Fitting a helical minibinder to a charged and aromatic antitoxin surface

This site asks a binder to cover aromatic rings while accommodating the acidic and basic side chains around them, and a charge that loses its water needs a partner in return. The target is a Mycobacteriales protein containing an antitoxin Xre/MbcA/ParS-like toxin-binding domain, and the binder is a helical miniprotein of 92 residues. All structures and binding effects described here are computed, and none has been tested experimentally.

Target sequence: MTVQNRVMSQKAVSGDRAERALRELDDPLFADIVVKEMRRRSSFTGVAGQVDGTLQAARSRARGPLRGPAGAPANSRRSVIPCVPRSAALQVPHVCSYEAGEILIQRGVLPDSAPTDALRTFARQGRLIVLRGDRRWVYPRFQLDHFDPRRADDIVAVVNRMLDAGHAPEAATVWWTTPTSSLPGRRAPMDLLGQDHTALRELAAAYAAGTEV

Starting binder: SEETEEERKRRFARREGRAALAKLEALFERLERLLAEGTPGSLEQAQETADDISFKLDLVEIGLIHNPDDPDAPEIQRQYEEFKERLERYRQ

Predicted starting complex, target first:
Amino acid sequence: MTVQNRVMSQKAVSGDRAERALRELDDPLFADIVVKEMRRRSSFTGVAGQVDGTLQAARSRARGPLRGPAGAPANSRRSVIPCVPRSAALQVPHVCSYEAGEILIQRGVLPDSAPTDALRTFARQGRLIVLRGDRRWVYPRFQLDHFDPRRADDIVAVVNRMLDAGHAPEAATVWWTTPTSSLPGRRAPMDLLGQDHTALRELAAAYAAGTEV
Amino acid sequence: SEETEEERKRRFARREGRAALAKLEALFERLERLLAEGTPGSLEQAQETADDISFKLDLVEIGLIHNPDDPDAPEIQRQYEEFKERLERYRQ
């Protein structure tokens, strides 16, 4: 890789040249090169995985999800939630804010006055997942068919809060959409929406307990 | 006569885009105050405000996409590009 070769040149590369090379990298390439180099160096290889996770989380916050719910007690601050790449979460079908608002209006669960502001509020509350897409903020589609913001105990909102979707929307998205052996037929948790909300809550609670330290 | 579904969609996108555009200057003023304060808490709020601006810019763009023949579209497009560049300066 051309940029890696310049940065990893064996000779005493001047600090100015090395810095200029790093500044030319876009964020995904910068993160990848830094982590790869840390894995190669004995002084840093033991922490390279943690740095990788930290850089992925930082990129997600800079481009993607809104902050979590306003209530501090709901967030335990324990950091065992898996670091999921944004690109993996974005493979899930999604819609823009306009389309998400239209879906909820058409379902009769959201008034048509300021619907996109309402969606942003729901995402801040950790009730809906929002992701930063390549071009736009996007909402995973699966949640919009079942979300009812008129209910405080809405199953989508309850599960998303257990997943800490406000702080880890990528991990939440992948959790909802990944088939699990805990369900017959290799079904994903989202397949329980409208089917078995008791089992869905139990799966979410098990996930939350496993990520709590 | 009754509005077609496509006409309703265009009107809705135009309305949301214009409402978003109207809020952008105040959001930038808040962002600039938070950055100037420079505390860890205010910098966290600045990031949240920058995301809010990014969200509003999406709505302005969607409004333009659905309403290319709006007489105001050239001016809205100019303002959109100006705000987008302004946000990029704070993110660099």

The binder's first helix lies against the target's Tyr98, Glu102 and Asp112, while its second runs past Thr116, Trp137 and a group of arginines. Each variant is built on, and compared with, the best design so far, called the reference. Mutations are always in the binder.

Phe12Ile+Asp52Trp alters both helices. Phe12 rests against the target's Tyr98, Glu102, Ile105 and Pro115, and Asp52 forms salt bridges with its Arg120 and Arg124. The calculation strongly disfavors the pair. No reliable bound arrangement emerges, so there are no new contacts to interpret, and neither mutation can be singled out.

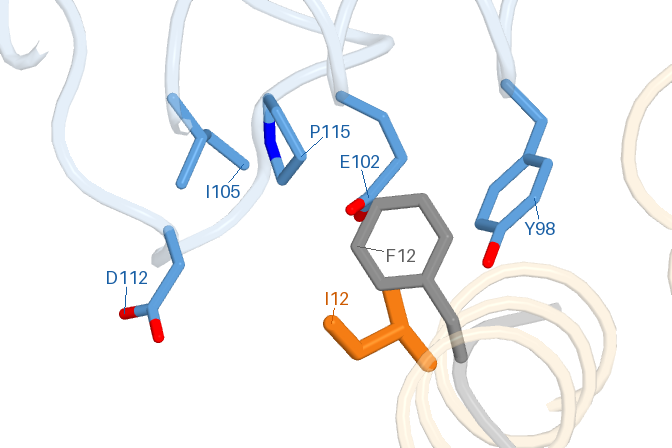
Phe12Ile near the target's Tyr98, Glu102, Ile105 and Pro115, with the old side chain gray, the new one orange and target residues blue. In every panel, a dashed line is a polar contact in that particular model; the description keeps to bonds found in a majority of the models.

Asp52Trp+Leu59Thr replaces the same aspartate along with a leucine that touches the target's Thr116. This is predicted to be highly deleterious. The binder repositions, with Trp52 against the target's Asp26, Asp27, Pro28, Asp117 and Arg120, and Thr59 hydrogen-bonded to Thr116. These contacts may be poor compensation for the aspartate's salt bridges, though either mutation could contribute.

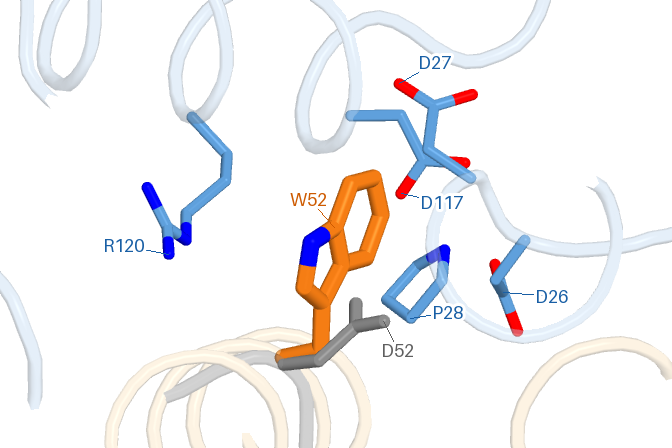
Asp52Trp with the target's Asp26, Asp27, Pro28, Asp117 and Arg120.

Glu48Arg reverses a charge on the second helix, where residue 48 has a backbone hydrogen bond with the target's Arg120. The calculation disfavors it. Arg48 only grazes Arg120, and a positive side chain is probably unwelcome so near the target's arginines.

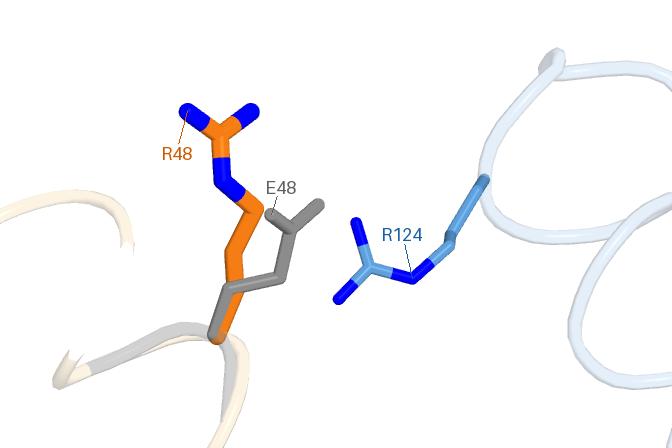
Glu48Arg with the target's Arg124.

Phe55Tyr adds a hydroxyl to a ring lying against the target's Arg120 and Trp137. It is predicted to be beneficial and becomes the reference. Tyr55 keeps those neighbors, also reaches Ser97, Thr116 and Tyr139, and hydrogen-bonds to Tyr139 and the Thr116 backbone. The likely explanation is that the hydroxyl finds polar partners without sacrificing the ring's packing.

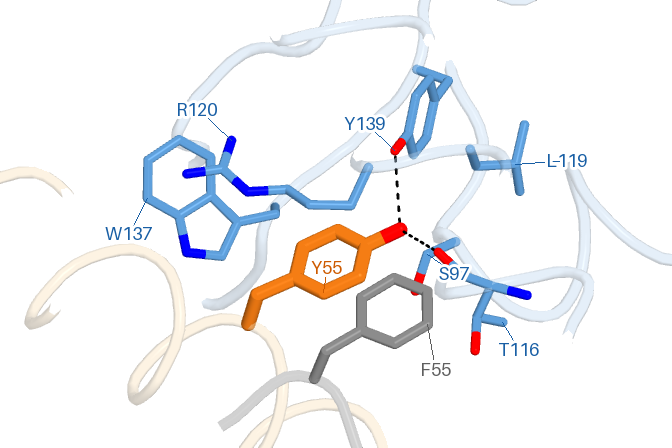
Phe55Tyr among the target's Ser97, Thr116, Leu119, Arg120, Trp137 and Tyr139.

Tyr90Asp changes a third-helix residue with no consistent target contact. The predicted effect is neutral, so the reference stays. Asp90 is equally uninvolved, and a salt bridge appearing between the binder's Glu48 and the target's Arg124 brings no evident benefit.

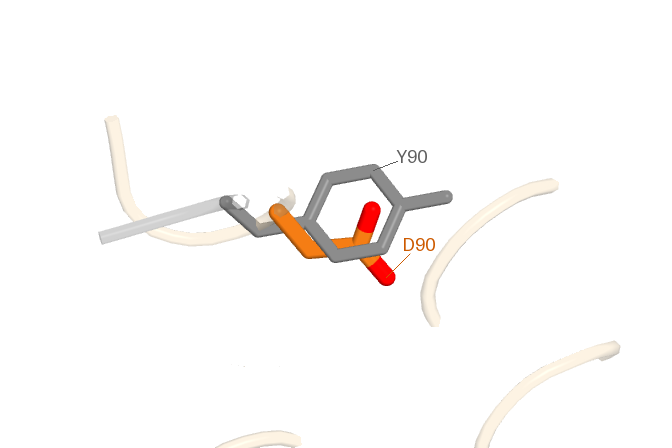
Tyr90Asp, with no target residue close enough to be drawn.

Ile62Phe enlarges a second-helix side chain that touches the target's Cys96, Tyr98 and Arg136. The calculation favors it, and it joins Tyr55 in the reference. Phe62 lies against Tyr98 alone here, while the binder's Phe12 loses touch with the target's Glu102 and Ile105. Pairing aromatic rings may help, but the contacts do not by themselves explain the gain.

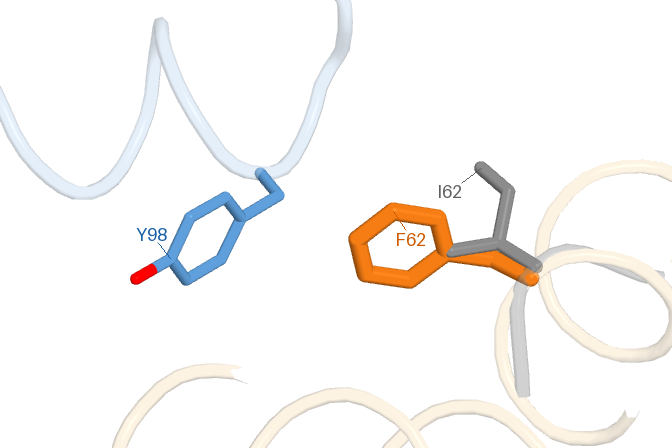
Ile62Phe beside the target's Tyr98.

In Phe12Leu+Glu61Tyr, the outgoing phenylalanine touches the target's Tyr98, Pro115 and Thr116, and the glutamate pairs with its Arg135. The combination is predicted to be severely damaging. The binder settles differently, Leu12 retains only Tyr98, and Tyr61 finds no lasting partner. Reduced packing and the lost salt bridge are both plausible causes.

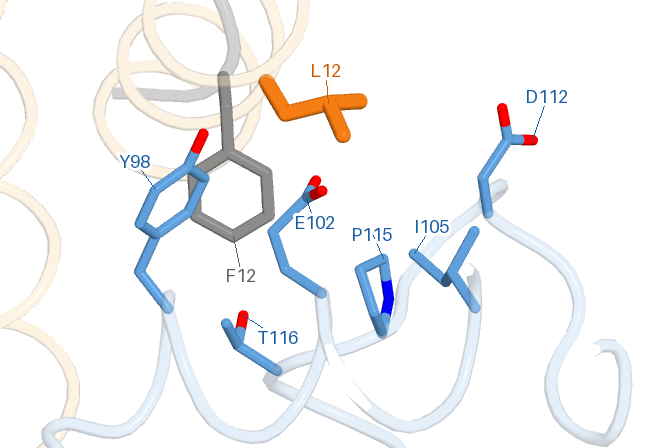
Phe12Leu near the target's Tyr98, Glu102, Ile105, Asp112, Pro115 and Thr116.

Asp58Glu lengthens an acid that forms a salt bridge with the target's Arg132, touches Arg136 and hydrogen-bonds to the Trp137 backbone. This is strongly disfavored by the calculation. Glu58 keeps the Arg136 and Trp137 contacts but loses the salt bridge, and the binder's Tyr55 no longer packs against the target's Tyr139. Since the charge is unchanged, the extra methylene probably misplaces the carboxylate in a tight spot.

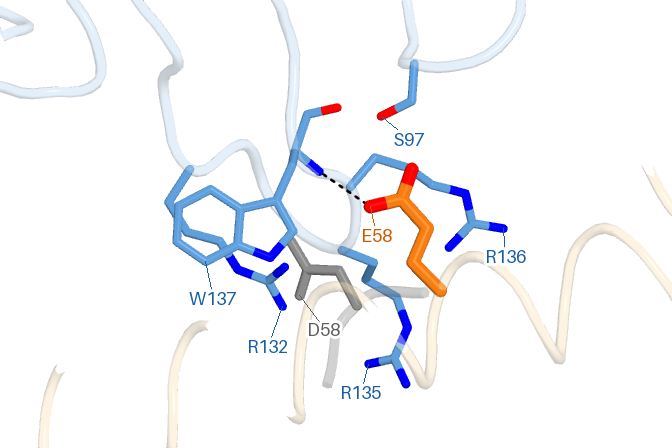
Asp58Glu among the target's Ser97, Arg132, Arg135, Arg136 and Trp137.

Lys9Met+Leu43Met replaces a lysine lying on the target's Tyr98 and a leucine touching its Ala72 and Ala74. Together they are predicted to be deleterious. Met9 makes only glancing contact with Tyr98, and Met43 meets the target's Gly68 instead of the alanines. Either loss of packing could be responsible.

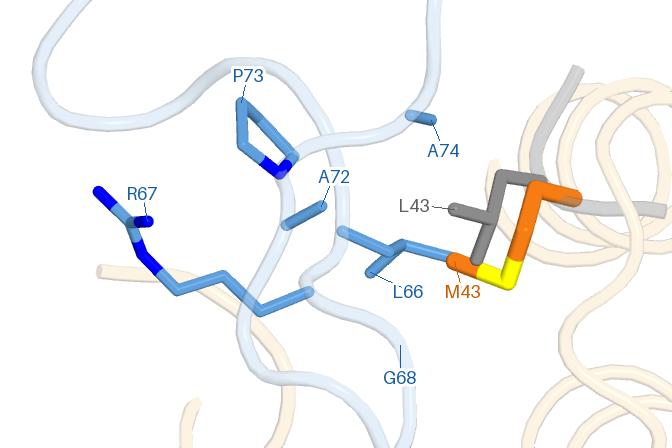
Leu43Met near the target's Leu66, Arg67, Gly68, Ala72, Pro73 and Ala74.

Ser54Ile exchanges a small residue, hydrogen-bonded to the target's Arg132 and Trp137, for a branched hydrocarbon. The calculation disfavors this by a wide margin. Ile54 still touches Trp137, but the hydrogen bonds are gone, the binder moves, and its Tyr55 again loses packing with the target's Tyr139. Both the missing hydroxyl and the added bulk probably matter.

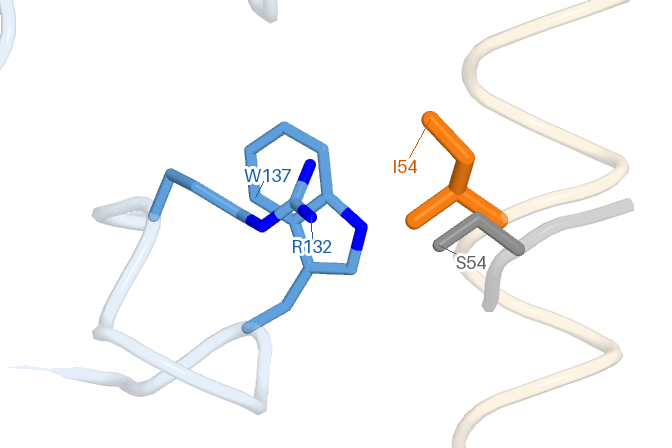
Ser54Ile with the target's Arg132 and Trp137.

Glu44Ala trims a side chain that just brushes the target's His167. It is predicted to be tolerated, without displacing the reference. Ala44 has no persistent contact, which suggests the glutamate contributes little.

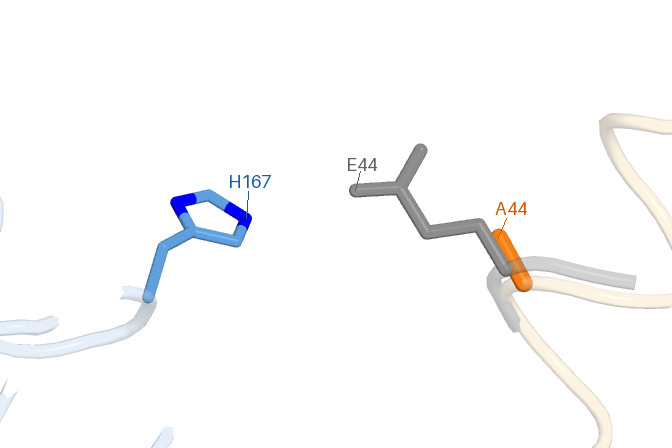
Glu44Ala near the target's His167.

Asp52Trp, now on its own, removes the acid paired with the target's Arg120 and Arg124. The mutation is predicted to be damaging. Trp52 leans on Asp117 and Arg120, and the binder's Asp51 takes up a salt bridge with Arg120, apparently an incomplete substitute. Losing Asp52 therefore probably contributes to both earlier double-mutant penalties, though it need not explain their larger size.

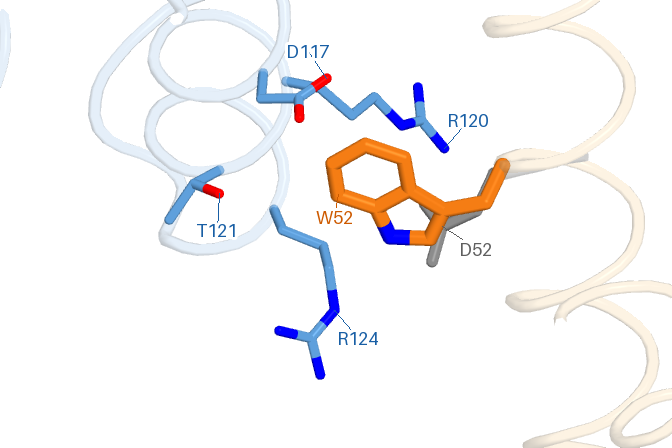
Asp52Trp with the target's Asp117, Arg120, Thr121 and Arg124.

Phe12Arg+Leu59Asp puts charges in place of a ring touching the target's Tyr98, Pro115 and Thr116 and a leucine also touching Thr116. The pair is predicted to be advantageous, and both mutations enter the reference. The binder adjusts its position, and Arg12 forms salt bridges with the target's Glu102 and Asp112 while lying against Ile105. Asp59 hydrogen-bonds to Thr116, though it sits near the like-charged Asp117. The arginine's fit between acids is an attractive explanation, but the gain belongs to the pair.

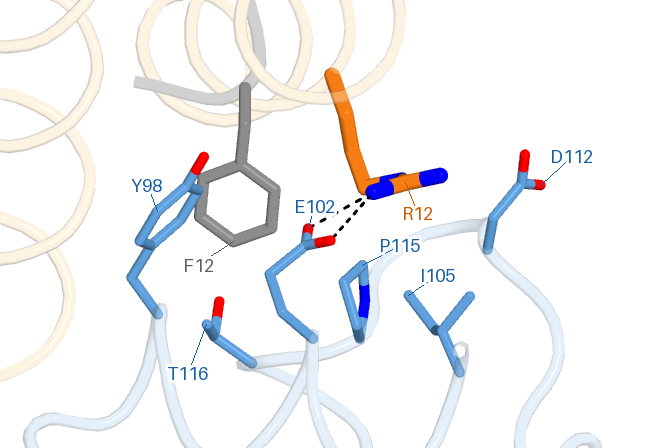
Phe12Arg among the target's Tyr98, Glu102, Ile105, Asp112, Pro115 and Thr116.

Lys9Asn shortens a residue that now touches the target's Glu102 and hydrogen-bonds to Tyr98 through a backbone contact. The calculation finds little difference, and Lys9 stays. Asn9 preserves both contacts and adds a hydrogen bond to Glu102, while the binder's Arg12 loses its salt bridge to that acid. The two changes may offset each other.

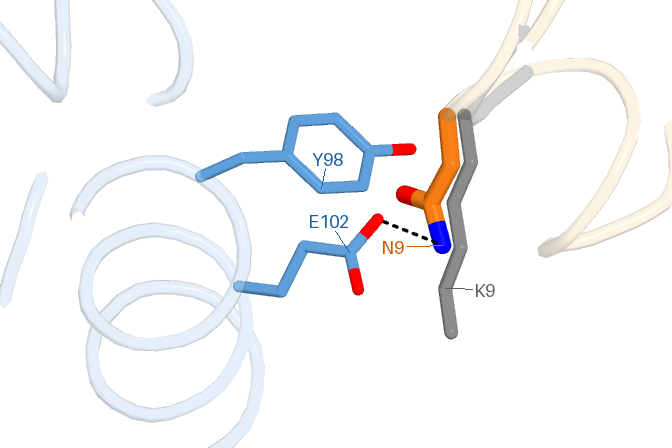
Lys9Asn with the target's Tyr98 and Glu102.

Ala13Ser adds a hydroxyl to a methyl group resting on the target's Tyr98. This is predicted to be neutral and is not carried forward. Ser13 scarcely reaches the ring, and the binder's Arg12 trades its salt bridge with the target's Asp112 for contact with Pro115. The alanine's packing seems to be of minor importance.

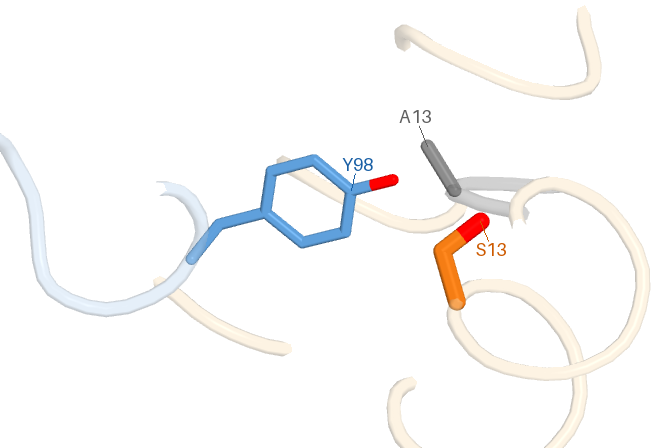
Ala13Ser beside the target's Tyr98.

Arg12Glu reverses the charge that bridges the target's Glu102 and Asp112 and lies against its Ile105. The prediction is strongly deleterious. Glu12 sits close to Asp112, the binder is displaced, and its Tyr55 loses contact with the target's Ser97 and Thr116. Repulsion in place of attraction is the likely cause, with effects that extend to the other helix.

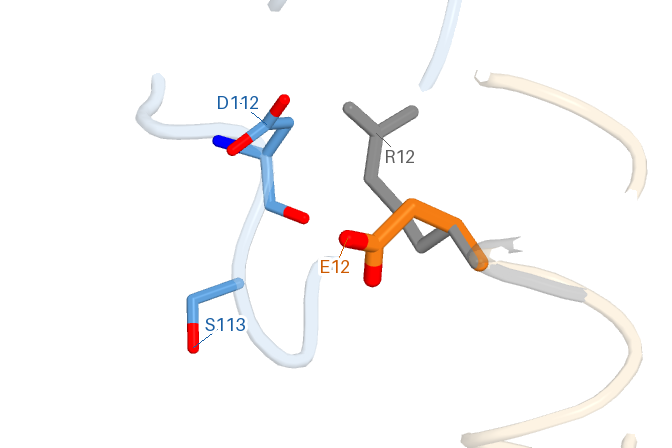
Arg12Glu near the target's Asp112 and Ser113.

Gln92Met changes the binder's C-terminal residue, which has no regular partner on the target. It is predicted to be tolerated, with no gain, so the reference is unchanged. Met92 likewise makes no stable contact.

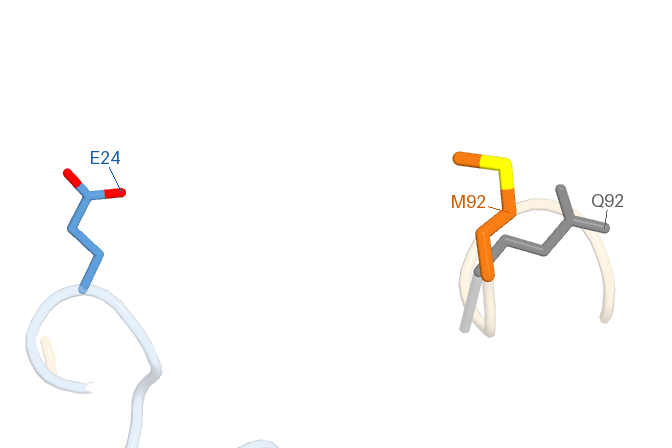
Gln92Met with the target's Glu24.

Asp59Gln neutralizes the acid that hydrogen-bonds to the target's Thr116 and lies near its Asp117. The calculation rates the two designs about equally, and Asp59 remains. Gln59 hydrogen-bonds to both target residues, yet relieving the apparent repulsion brings no benefit. This suggests that negative charge here is neither necessary nor very costly.

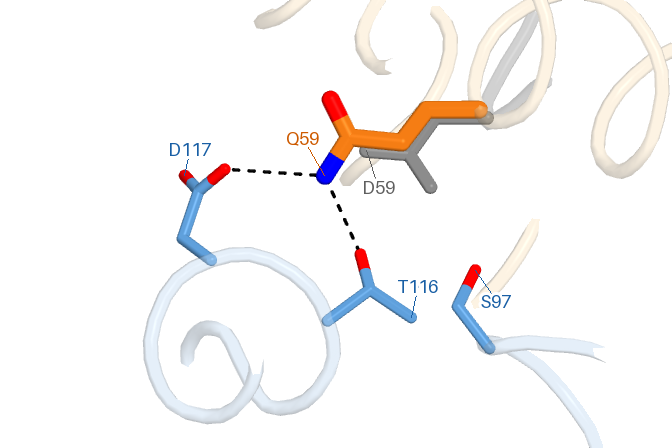
Asp59Gln with the target's Ser97, Thr116 and Asp117.

The best design carries Phe12Arg+Phe55Tyr+Leu59Asp+Ile62Phe. It is strongly favored over the starting binder by the calculation, and its interface is modeled with confidence.

Final binder: SEETEEERKRRRARREGRAALAKLEALFERLERLLAEGTPGSLEQAQETADDISYKLDDVEFGLIHNPDDPDAPEIQRQYEEFKERLERYRQ

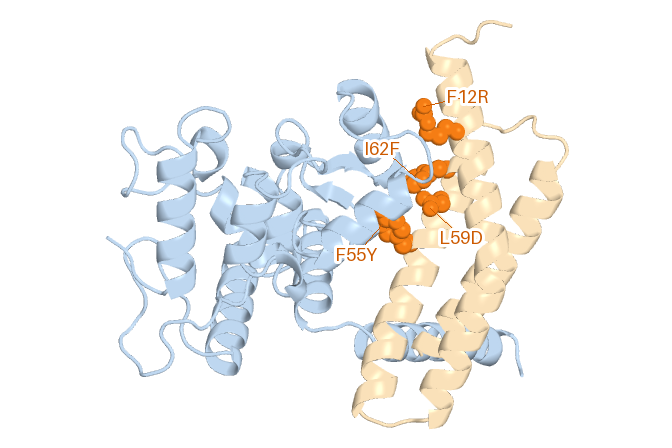
The final complex, with the target pale blue, the binder pale orange and side chains that differ from the start shown as orange spheres.

The predictions favor a binder whose second helix carries well-placed aromatic and polar groups. Position 55 prefers tyrosine, which packs against the target's Arg120 and Trp137 and hydrogen-bonds to Tyr139 and the Thr116 backbone. Position 62 prefers phenylalanine beside the target's Tyr98. Aspartate suits position 52, facing the target's Arg120 and Arg124, and position 58, by the Trp137 backbone, while a small serine at 54 serves Arg132 and Trp137. Glu61, paired with the target's Arg135 and Arg136, is reasonable to keep, although it is never changed alone. On the first helix, arginine at 12 complements the target's Glu102 and Asp112, in combination with aspartate or glutamine at 59 to hydrogen-bond to Thr116.

The calculations argue against an acid at binder position 12, arginine at 48, bulky hydrophobic replacements at 52 or 54, and even one extra methylene at 58. Positions 44, 90 and 92 appear permissive, and 9 and 13 accept the small polar residues tried. Across this surface, the predictions favor side chains that match their partners in reach as well as charge.